Minibinder substitutions against a Kineosporia DUF2291 domain-containing protein

The target was a DUF2291 domain-containing protein from Kineosporia, or possibly one domain of it: MSNQRRMDIHPWLRPATGVLLLGLLSACSQVPGIYTIESKSDAQAAASSQTFDPAAYVEAAWDSKVLPAVQEQATDASTLLPAIADDPEAAGEQYGNRPGVGSPFSFLIKGTGTVTEVDAESPTAPLTVQLDGVDEEVSIGTGTVIAGTALRDAVGFISFSEFNNQLDYADVATKLNDRVRTDVLKQLPEDRGALEGAKVSFSGAFSALVPGTVMIVPVTLEVS

The starting minibinder was: NIITKIATYIKLKKDTLTPQEIQELIKKLKKLRKKLEKNKKIRRKIQKLINFLTFLYYEIVSR

Folding the sequences together gives this model.
Amino acid sequence: MSNQRRMDIHPWLRPATGVLLLGLLSACSQVPGIYTIESKSDAQAAASSQTFDPAAYVEAAWDSKVLPAVQEQATDASTLLPAIADDPEAAGEQYGNRPGVGSPFSFLIKGTGTVTEVDAESPTAPLTVQLDGVDEEVSIGTGTVIAGTALRDAVGFISFSEFNNQLDYADVATKLNDRVRTDVLKQLPEDRGALEGAKVSFSGAFSALVPGTVMIVPVTLEVS
Amino acid sequence: NIITKIATYIKLKKDTLTPQEIQELIKKLKKLRKKLEKNKKIRRKIQKLINFLTFLYYEIVSR
Repeated sequence: MSNQRRMDIHPWLRPATGVLLLGLLSACSQVPGIYTIESKSDAQAAASSQTFDPAAYVEAAWDSKVLPAVQEQATDASTLLPAIADDPEAAGEQYGNRPGVGSPFSFLIKGTGTVTEVDAESPTAPLTVQLDGVDEEVSIGTGTVIAGTALRDAVGFISFSEFNNQLDYADVATKLNDRVRTDVLKQLPEDRGALEGAKVSFSGAFSALVPGTVMIVPVTLEVS
Repeated sequence: NIITKIATYIKLKKDTLTPQEIQELIKKLKKLRKKLEKNKKIRRKIQKLINFLTFLYYEIVSR
């Protein structure tokens, strides 16, 4: 797949704030009076208080950062799951990410396997997948309810410090889950039960919350 | 009818189970699933209980 060619840190610097000062002298209220209709304090408050748009954040990041992170950094389940079972802290340090000390590690994971059970009536509609090459199973969530923040926490480039507050940070996780729903889950048969017995190839994220249990938020999911 | 009794227990206790108790229940249900794996209907019911407990765990610890 294509790699992004640049993660340039300079293109977003826009020091273009001096223009409005020039308008004061000319009473060029002759310009159709958008600026003269609104009170200046209301317009300045609106301009300086930019409302964070988590959907726009995710739209900008999905193809340029999320998909490349998953493609480049996902650890094969046959390597990752035994490593977690052997030493969860070391596996987390080597393969995972977390928002901070004390938070659980989250991981980008990939693999192939066979769907052995489908719980289509559950809100999370998990597929139980027997993995190829290892005596382990995972669950892949394919329902309308996607619990948790695994994708936000696993990709490694989304930190709390980017955002003004906890609500904005939480909303990014919600919008990432929404993107999974539209880009991944909508492609699946409406009757999830039809997936029983299918071979799947997947990539996605999970958080190490329940020892011995893996519930994946899929980023790619191919059925054959 | 043991699976129905287990399901009723979990439903009655869902608001009082701790994350540690949920983990223990999942572990025991996986052992039971293995012992009864030849009965597909029972195995599927056990899997639904495991799925419910897993979701409950995530709800508790993700808030």

All structures and binding effects described here were predicted by computation, and none was measured experimentally.

The first mutant made Arg33Lys in helix 2 of the starting binder, where the arginine formed a salt bridge with target Glu137. Computed binding went up sharply, and this mutant became the parent sequence, the best design so far and the base for subsequent substitutions. Lys33 paired with both Glu117 and Glu137 of the target, suggesting a better fit to this acidic patch. Elsewhere, binder Lys34 gained a salt bridge with target Asp135, while binder Arg44 lost its bridge to Glu117.

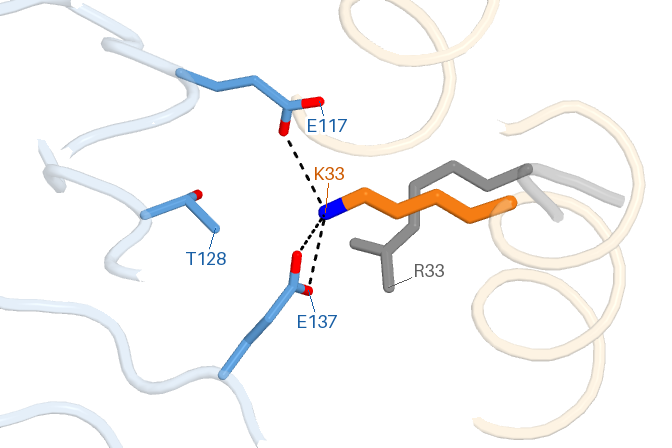
Arg33Lys beside target Glu117, Thr128 and Glu137, with the old side chain gray, the new one orange and target residues blue. Dashes in these pictures mark polar contacts in a single prediction; some don't hold up in repeat predictions, and the text doesn't count them.

Lys48His/Phe55Lys altered helix 3, where Lys48 grazed target Asp119 and Phe55 rested against target Thr124 and Val145. The predicted effect was strongly negative. No reliable bound arrangement emerged, perhaps because a charge had replaced a nonpolar contact, although neither substitution was tested alone.

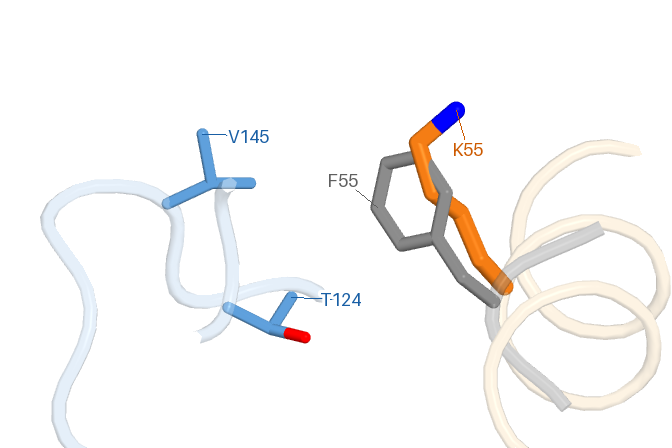
Phe55Lys with target Thr124 and Val145.

Thr8Arg replaced a helix 1 residue that had no lasting contact with the target. Computed binding stayed about level, and the parent sequence was kept. The arginine likewise found no target partner.

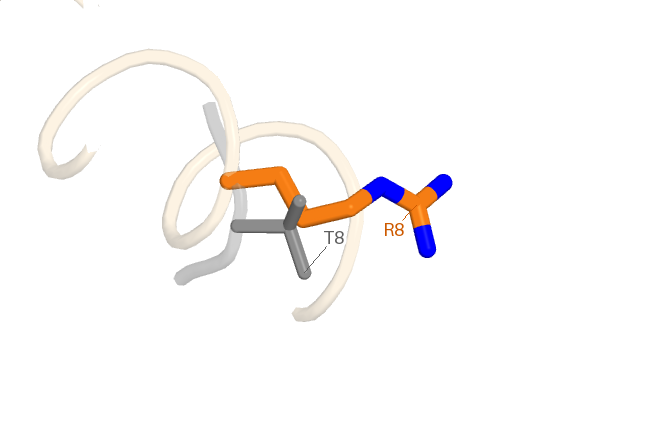
Thr8Arg, with no target residue near enough to show.

In Asn51Ile, the original helix 3 residue hydrogen-bonded to target Asp119 and lay against it and Pro126. The modelled interface deteriorated severely. The binder could no longer be placed with confidence, plausibly because the branched, nonpolar isoleucine had no hydrogen bond to offer the aspartate.

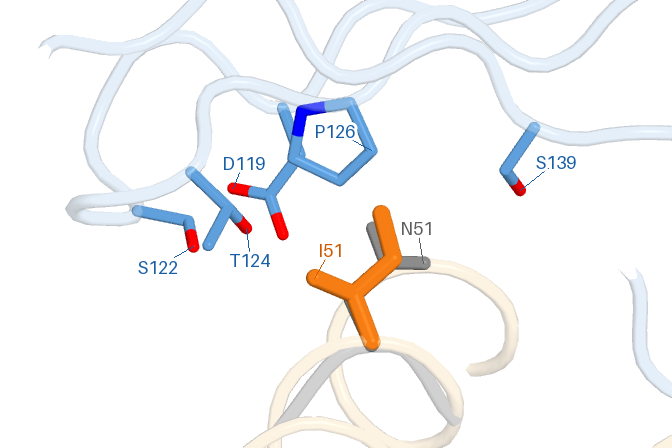
Asn51Ile overlaid on the parent pose, near target Asp119, Ser122 and Pro126.

Lys33Gln/Lys40Tyr/Thr54Glu changed the lysine paired with target Glu117 and Glu137, the lysine paired with target Glu196, and a threonine that brushed target Thr213. This mutant was expected to reduce affinity greatly. It gave no dependable complex. Removing positive charges and adding a negative one probably suited the acidic target surface poorly.

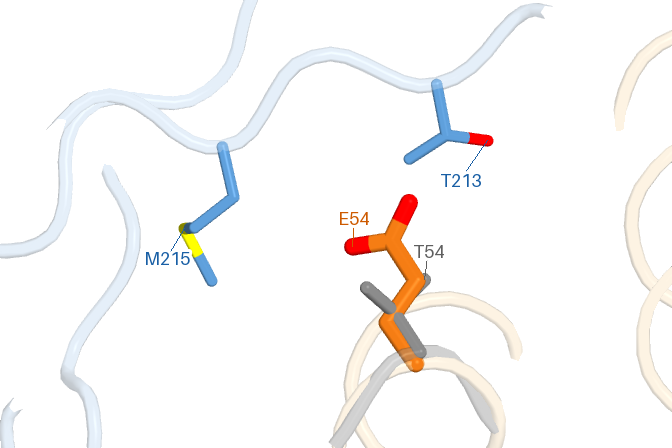
Thr54Glu overlaid on the parent pose, near target Thr213 and Met215.

Tyr57Leu exchanged a helix 3 tyrosine that hydrogen-bonded to the backbone of target Leu209 and leaned on Leu209 and Val210. Computed binding went down. Leucine kept only the Val210 contact, apparently lacking the ring's reach and its hydroxyl. New contacts from binder Tyr58 and Val61 did not compensate, and binder Lys34 lost its salt bridge.

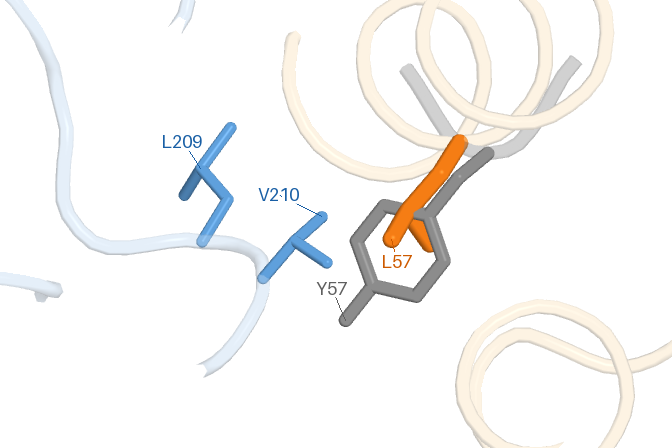
Tyr57Leu with target Leu209 and Val210.

Next came Lys27Glu/Gln47Arg/Lys48Ser. Lys27 had no steady partner, Gln47 lay against target Glu117, and Lys48 skimmed target Asp119. The modelled interface deteriorated markedly. Arg47 formed salt bridges with target Glu117 and Glu137, and Ser48 hydrogen-bonded to Asp119, but binder Asn51 lost its hold on Asp119 and binder Lys34 parted from target Asp135. Those losses may have outweighed the new bonds.

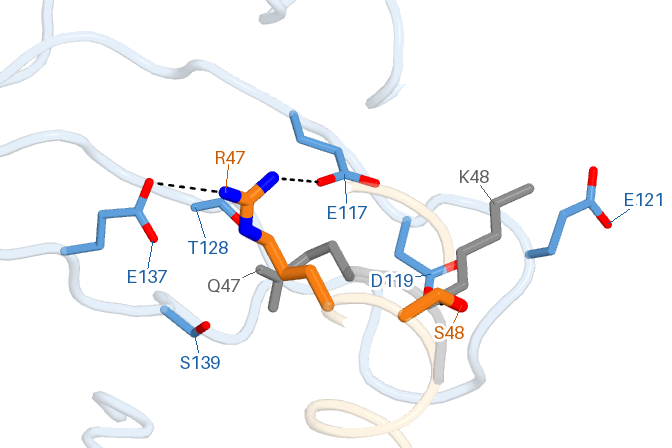
Gln47Arg and Lys48Ser among target Glu117, Asp119, Thr128 and Glu137.

Gln23Glu/Ser62Glu involved a helix 2 glutamine resting on target Pro211 and a serine in the terminal loop with no regular target contact. The predicted effect was positive, and the mutant became the parent sequence. Glu23 stayed against Pro211, while Glu62 gained a hydrogen bond to the backbone of target Gly148. That bond may have secured the binder's end, though the substitutions were not tested separately.

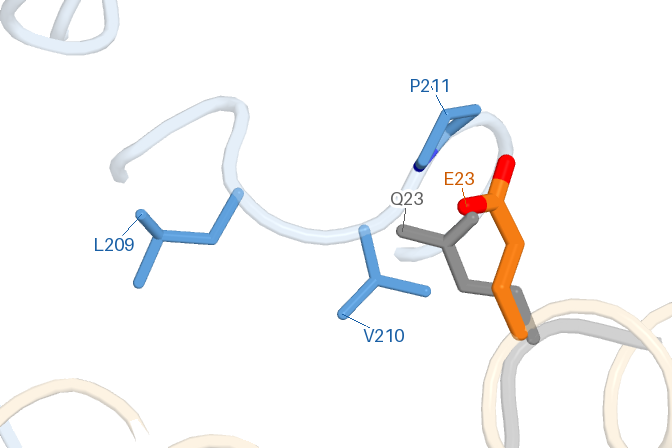
Gln23Glu near target Leu209, Val210 and Pro211.

Lys13Arg/Glu62Asn changed a helix 1 lysine without a target partner and the glutamate bonded to target Gly148. The pair was expected to reduce affinity. Arg13 remained out of contact, and Asn62 only grazed Gly148, which supported a role for the longer glutamate and its backbone hydrogen bond.

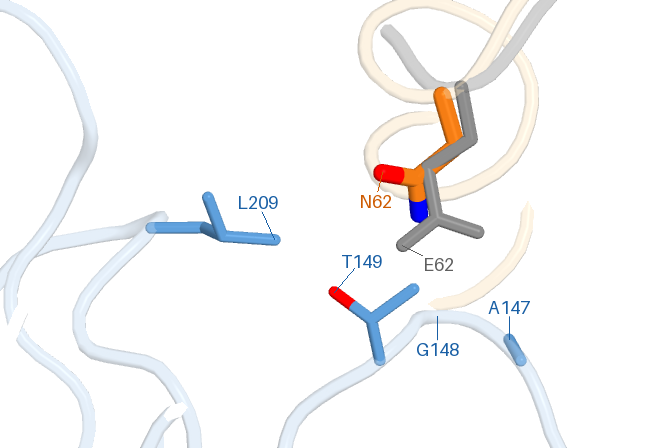
Glu62Asn near target Ala147, Gly148 and Thr149.

In Lys30Ser/Gln47Pro/Thr54Gln, the lysine had hydrogen-bonded to the backbone of target Gly212, the glutamine had met target Glu117 and Thr128, and the threonine had lightly touched target Thr213 and Met215. Computed binding fell steeply. No trustworthy pose was found. Proline may have distorted helix 3, and shortening residue 30 could have added to the damage.

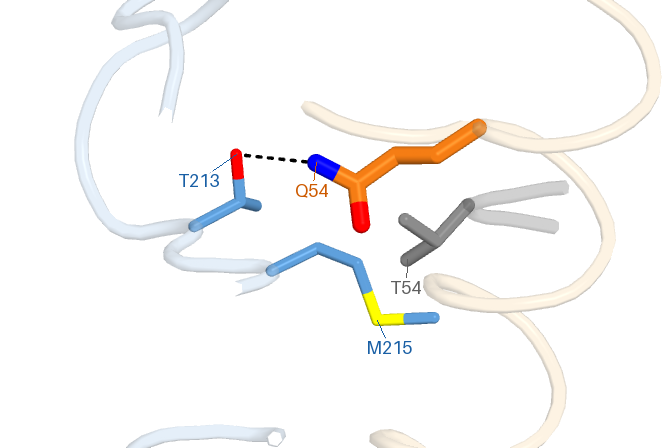
Thr54Gln with target Thr213 and Met215.

Arg43Lys/Asn51Tyr replaced a helix 3 arginine paired with target Glu117 and the asparagine seated against target Asp119 and Pro126. The predicted effect was heavily negative, and the binder's placement became uncertain. Given the earlier isoleucine result, a likely cause was that position 51 needed asparagine's size and bonding, although Arg43Lys could also have contributed.

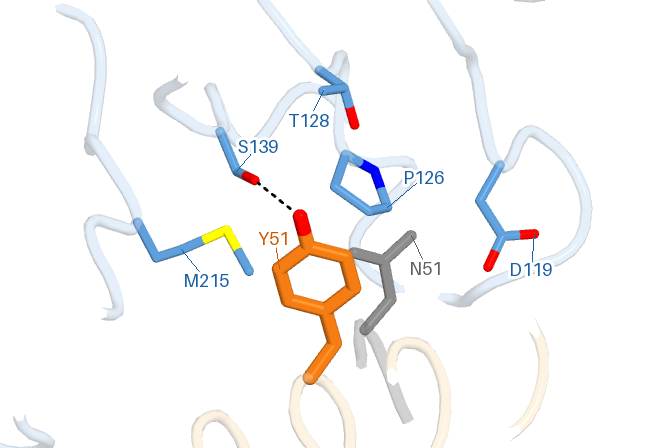
Asn51Tyr near target Asp119, Pro126 and Ser139.

Thr8Arg/Phe55Leu/Leu56Lys combined two positions lacking steady target contacts with Phe55, which by then lay against target Pro123, Thr124 and Val145. The modelled interface improved, and all three substitutions entered the parent sequence. Leu55 retained Pro123 and Thr124, while Arg8 and Lys56 had no target partners. The contacts did not explain the gain, and Thr8Arg alone had been neutral in an earlier parent sequence.

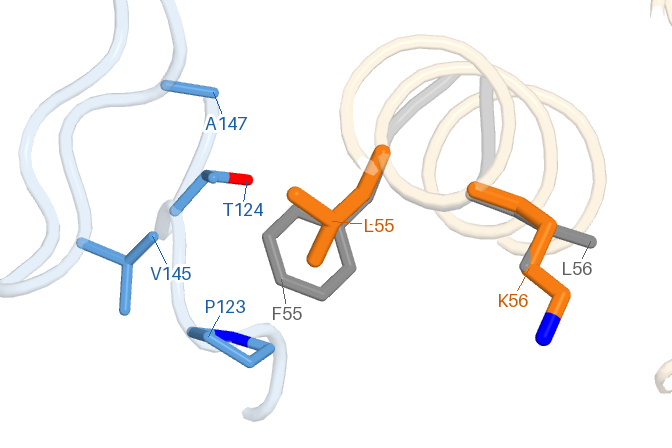
Phe55Leu and Leu56Lys near target Pro123, Thr124, Val145 and Ala147.

Tyr58Ile changed a helix 3 residue whose ring spanned target Ala147, Gly148, Leu209 and Val210. Computed binding declined. Isoleucine reached only Ala147 and Leu209, and although binder Glu62 settled against Gly148, the broad ring seemed better at covering both target loops.

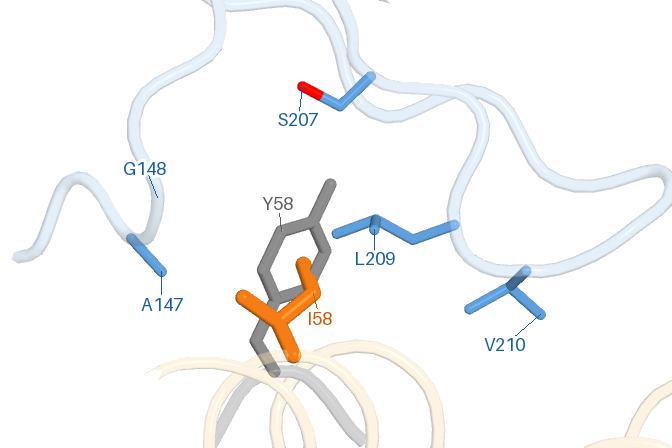
Tyr58Ile with target Ala147, Gly148, Leu209 and Val210.

Lys11Gly/Ile46Ser altered residues in helices 1 and 3, neither in steady contact with the target. A large reduction in affinity was expected. The new residues made no target contacts either, so the cause may have been the binder's fold: glycine tends to destabilize helices, and serine cannot supply isoleucine's hydrophobic packing.

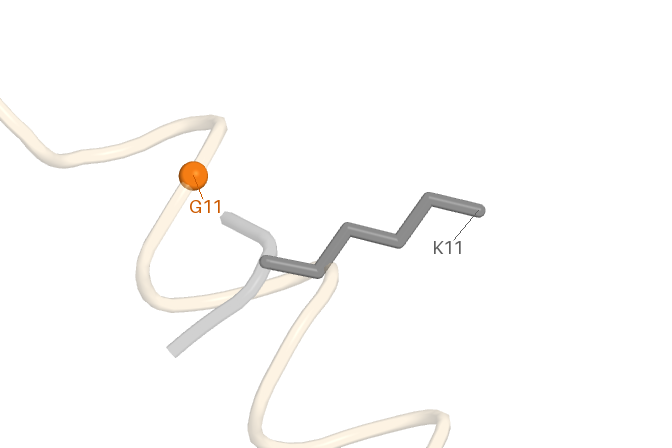
Lys11Gly, with the parent binder overlaid on the new pose and no target residue close enough to show.

In Asn1Ser/Lys11Gly/Thr54Val, only the threonine had touched the target, faintly, at Val210 and Thr213. The predicted effect was negative. Val54 sat more firmly on Thr213, and the other two positions stayed out of contact. Gly11 may again have weakened helix 1, but its share was not isolated.

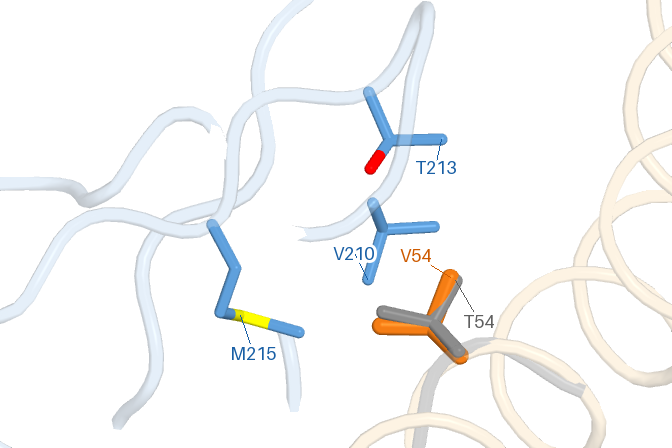
Thr54Val near target Val210, Thr213 and Met215.

Ile26Leu/Arg43His/Asn51Ser replaced a helix 2 isoleucine skimming target Val210 and Thr213, the arginine paired with target Glu117, and the asparagine bonded to target Asp119. The modelled interface deteriorated greatly. Leu26 behaved like isoleucine, but His43 lost the salt bridge and Ser51 lost the hydrogen bond, leaving only glancing contacts. These losses probably outweighed new bonds from binder Lys30 to Thr213 and binder Lys48 to Asp119.

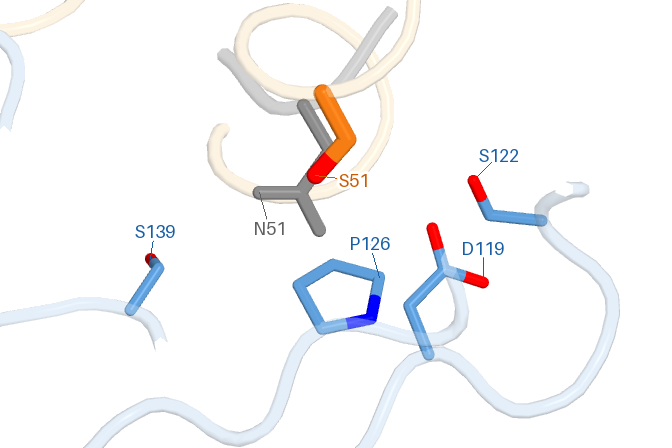
Asn51Ser with target Asp119, Ser122, Pro126 and Ser139.

Lys40Asp/Arg43Met/Leu55Arg changed the residues bridging to target Glu196 and Glu117, along with the leucine on target Pro123 and Thr124. Computed binding dropped far below that of the parent sequence. No credible complex formed, possibly because Asp40 repelled Glu196, methionine could not form a salt bridge, and position 55 again carried a charge.

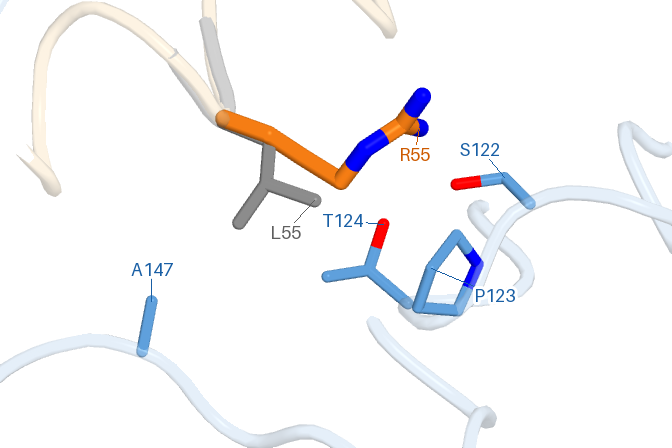
Leu55Arg overlaid on the parent pose, near target Ser122, Pro123, Thr124 and Ala147.

Thr4Asp exchanged a helix 1 residue with no persistent target contact. The predicted effect was essentially neutral, and the substitution was not carried forward. The aspartate also stayed clear of the target, which probably explained why its charge was tolerated.

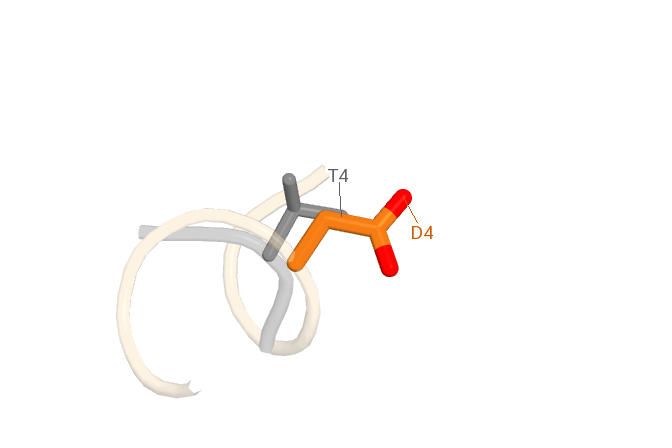
Thr4Asp, with no target residue close enough to appear.

The best design carried Thr8Arg/Gln23Glu/Arg33Lys/Phe55Leu/Leu56Lys/Ser62Glu, a combination expected to enhance affinity greatly over the start. Its confidently modelled interface came from this sequence: NIITKIARYIKLKKDTLTPQEIEELIKKLKKLKKKLEKNKKIRRKIQKLINFLTLKYYEIVER

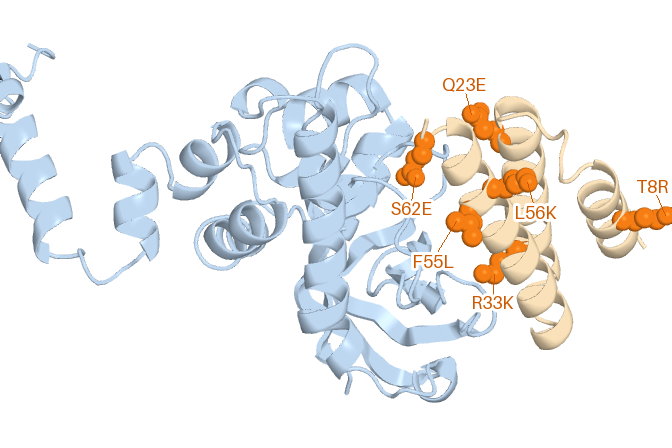
The final complex, with the target pale blue, the binder pale orange and side chains that differ from the start as orange spheres.

Overall, the predictions favored positive binder side chains facing the target's acidic residues: Lys33 at Glu137, Lys34 at Asp135, Arg43 at Glu117, and Lys40 and Arg44 at Glu196. Lysine at position 33 gave the clearest single gain. They also favored binder Asn51 against target Asp119 and Pro126, since every mutant replacing it fared much worse, whether with isoleucine, tyrosine or serine. Along the target's loops, the preferred binder had a nonpolar residue at 55, tyrosines at 57 and 58 covering target Leu209 and Val210, and Lys30 and Glu62 reaching the target backbone at Gly212 and Gly148.

The predictions argued against replacing either tyrosine with a smaller aliphatic residue. On the less direct evidence of combined substitutions, they also disfavored removing the positive charges that formed salt bridges, placing a positive charge at 55, adding contacts at the expense of Asn51, and risking the helices with glycine, proline or the loss of Ile46.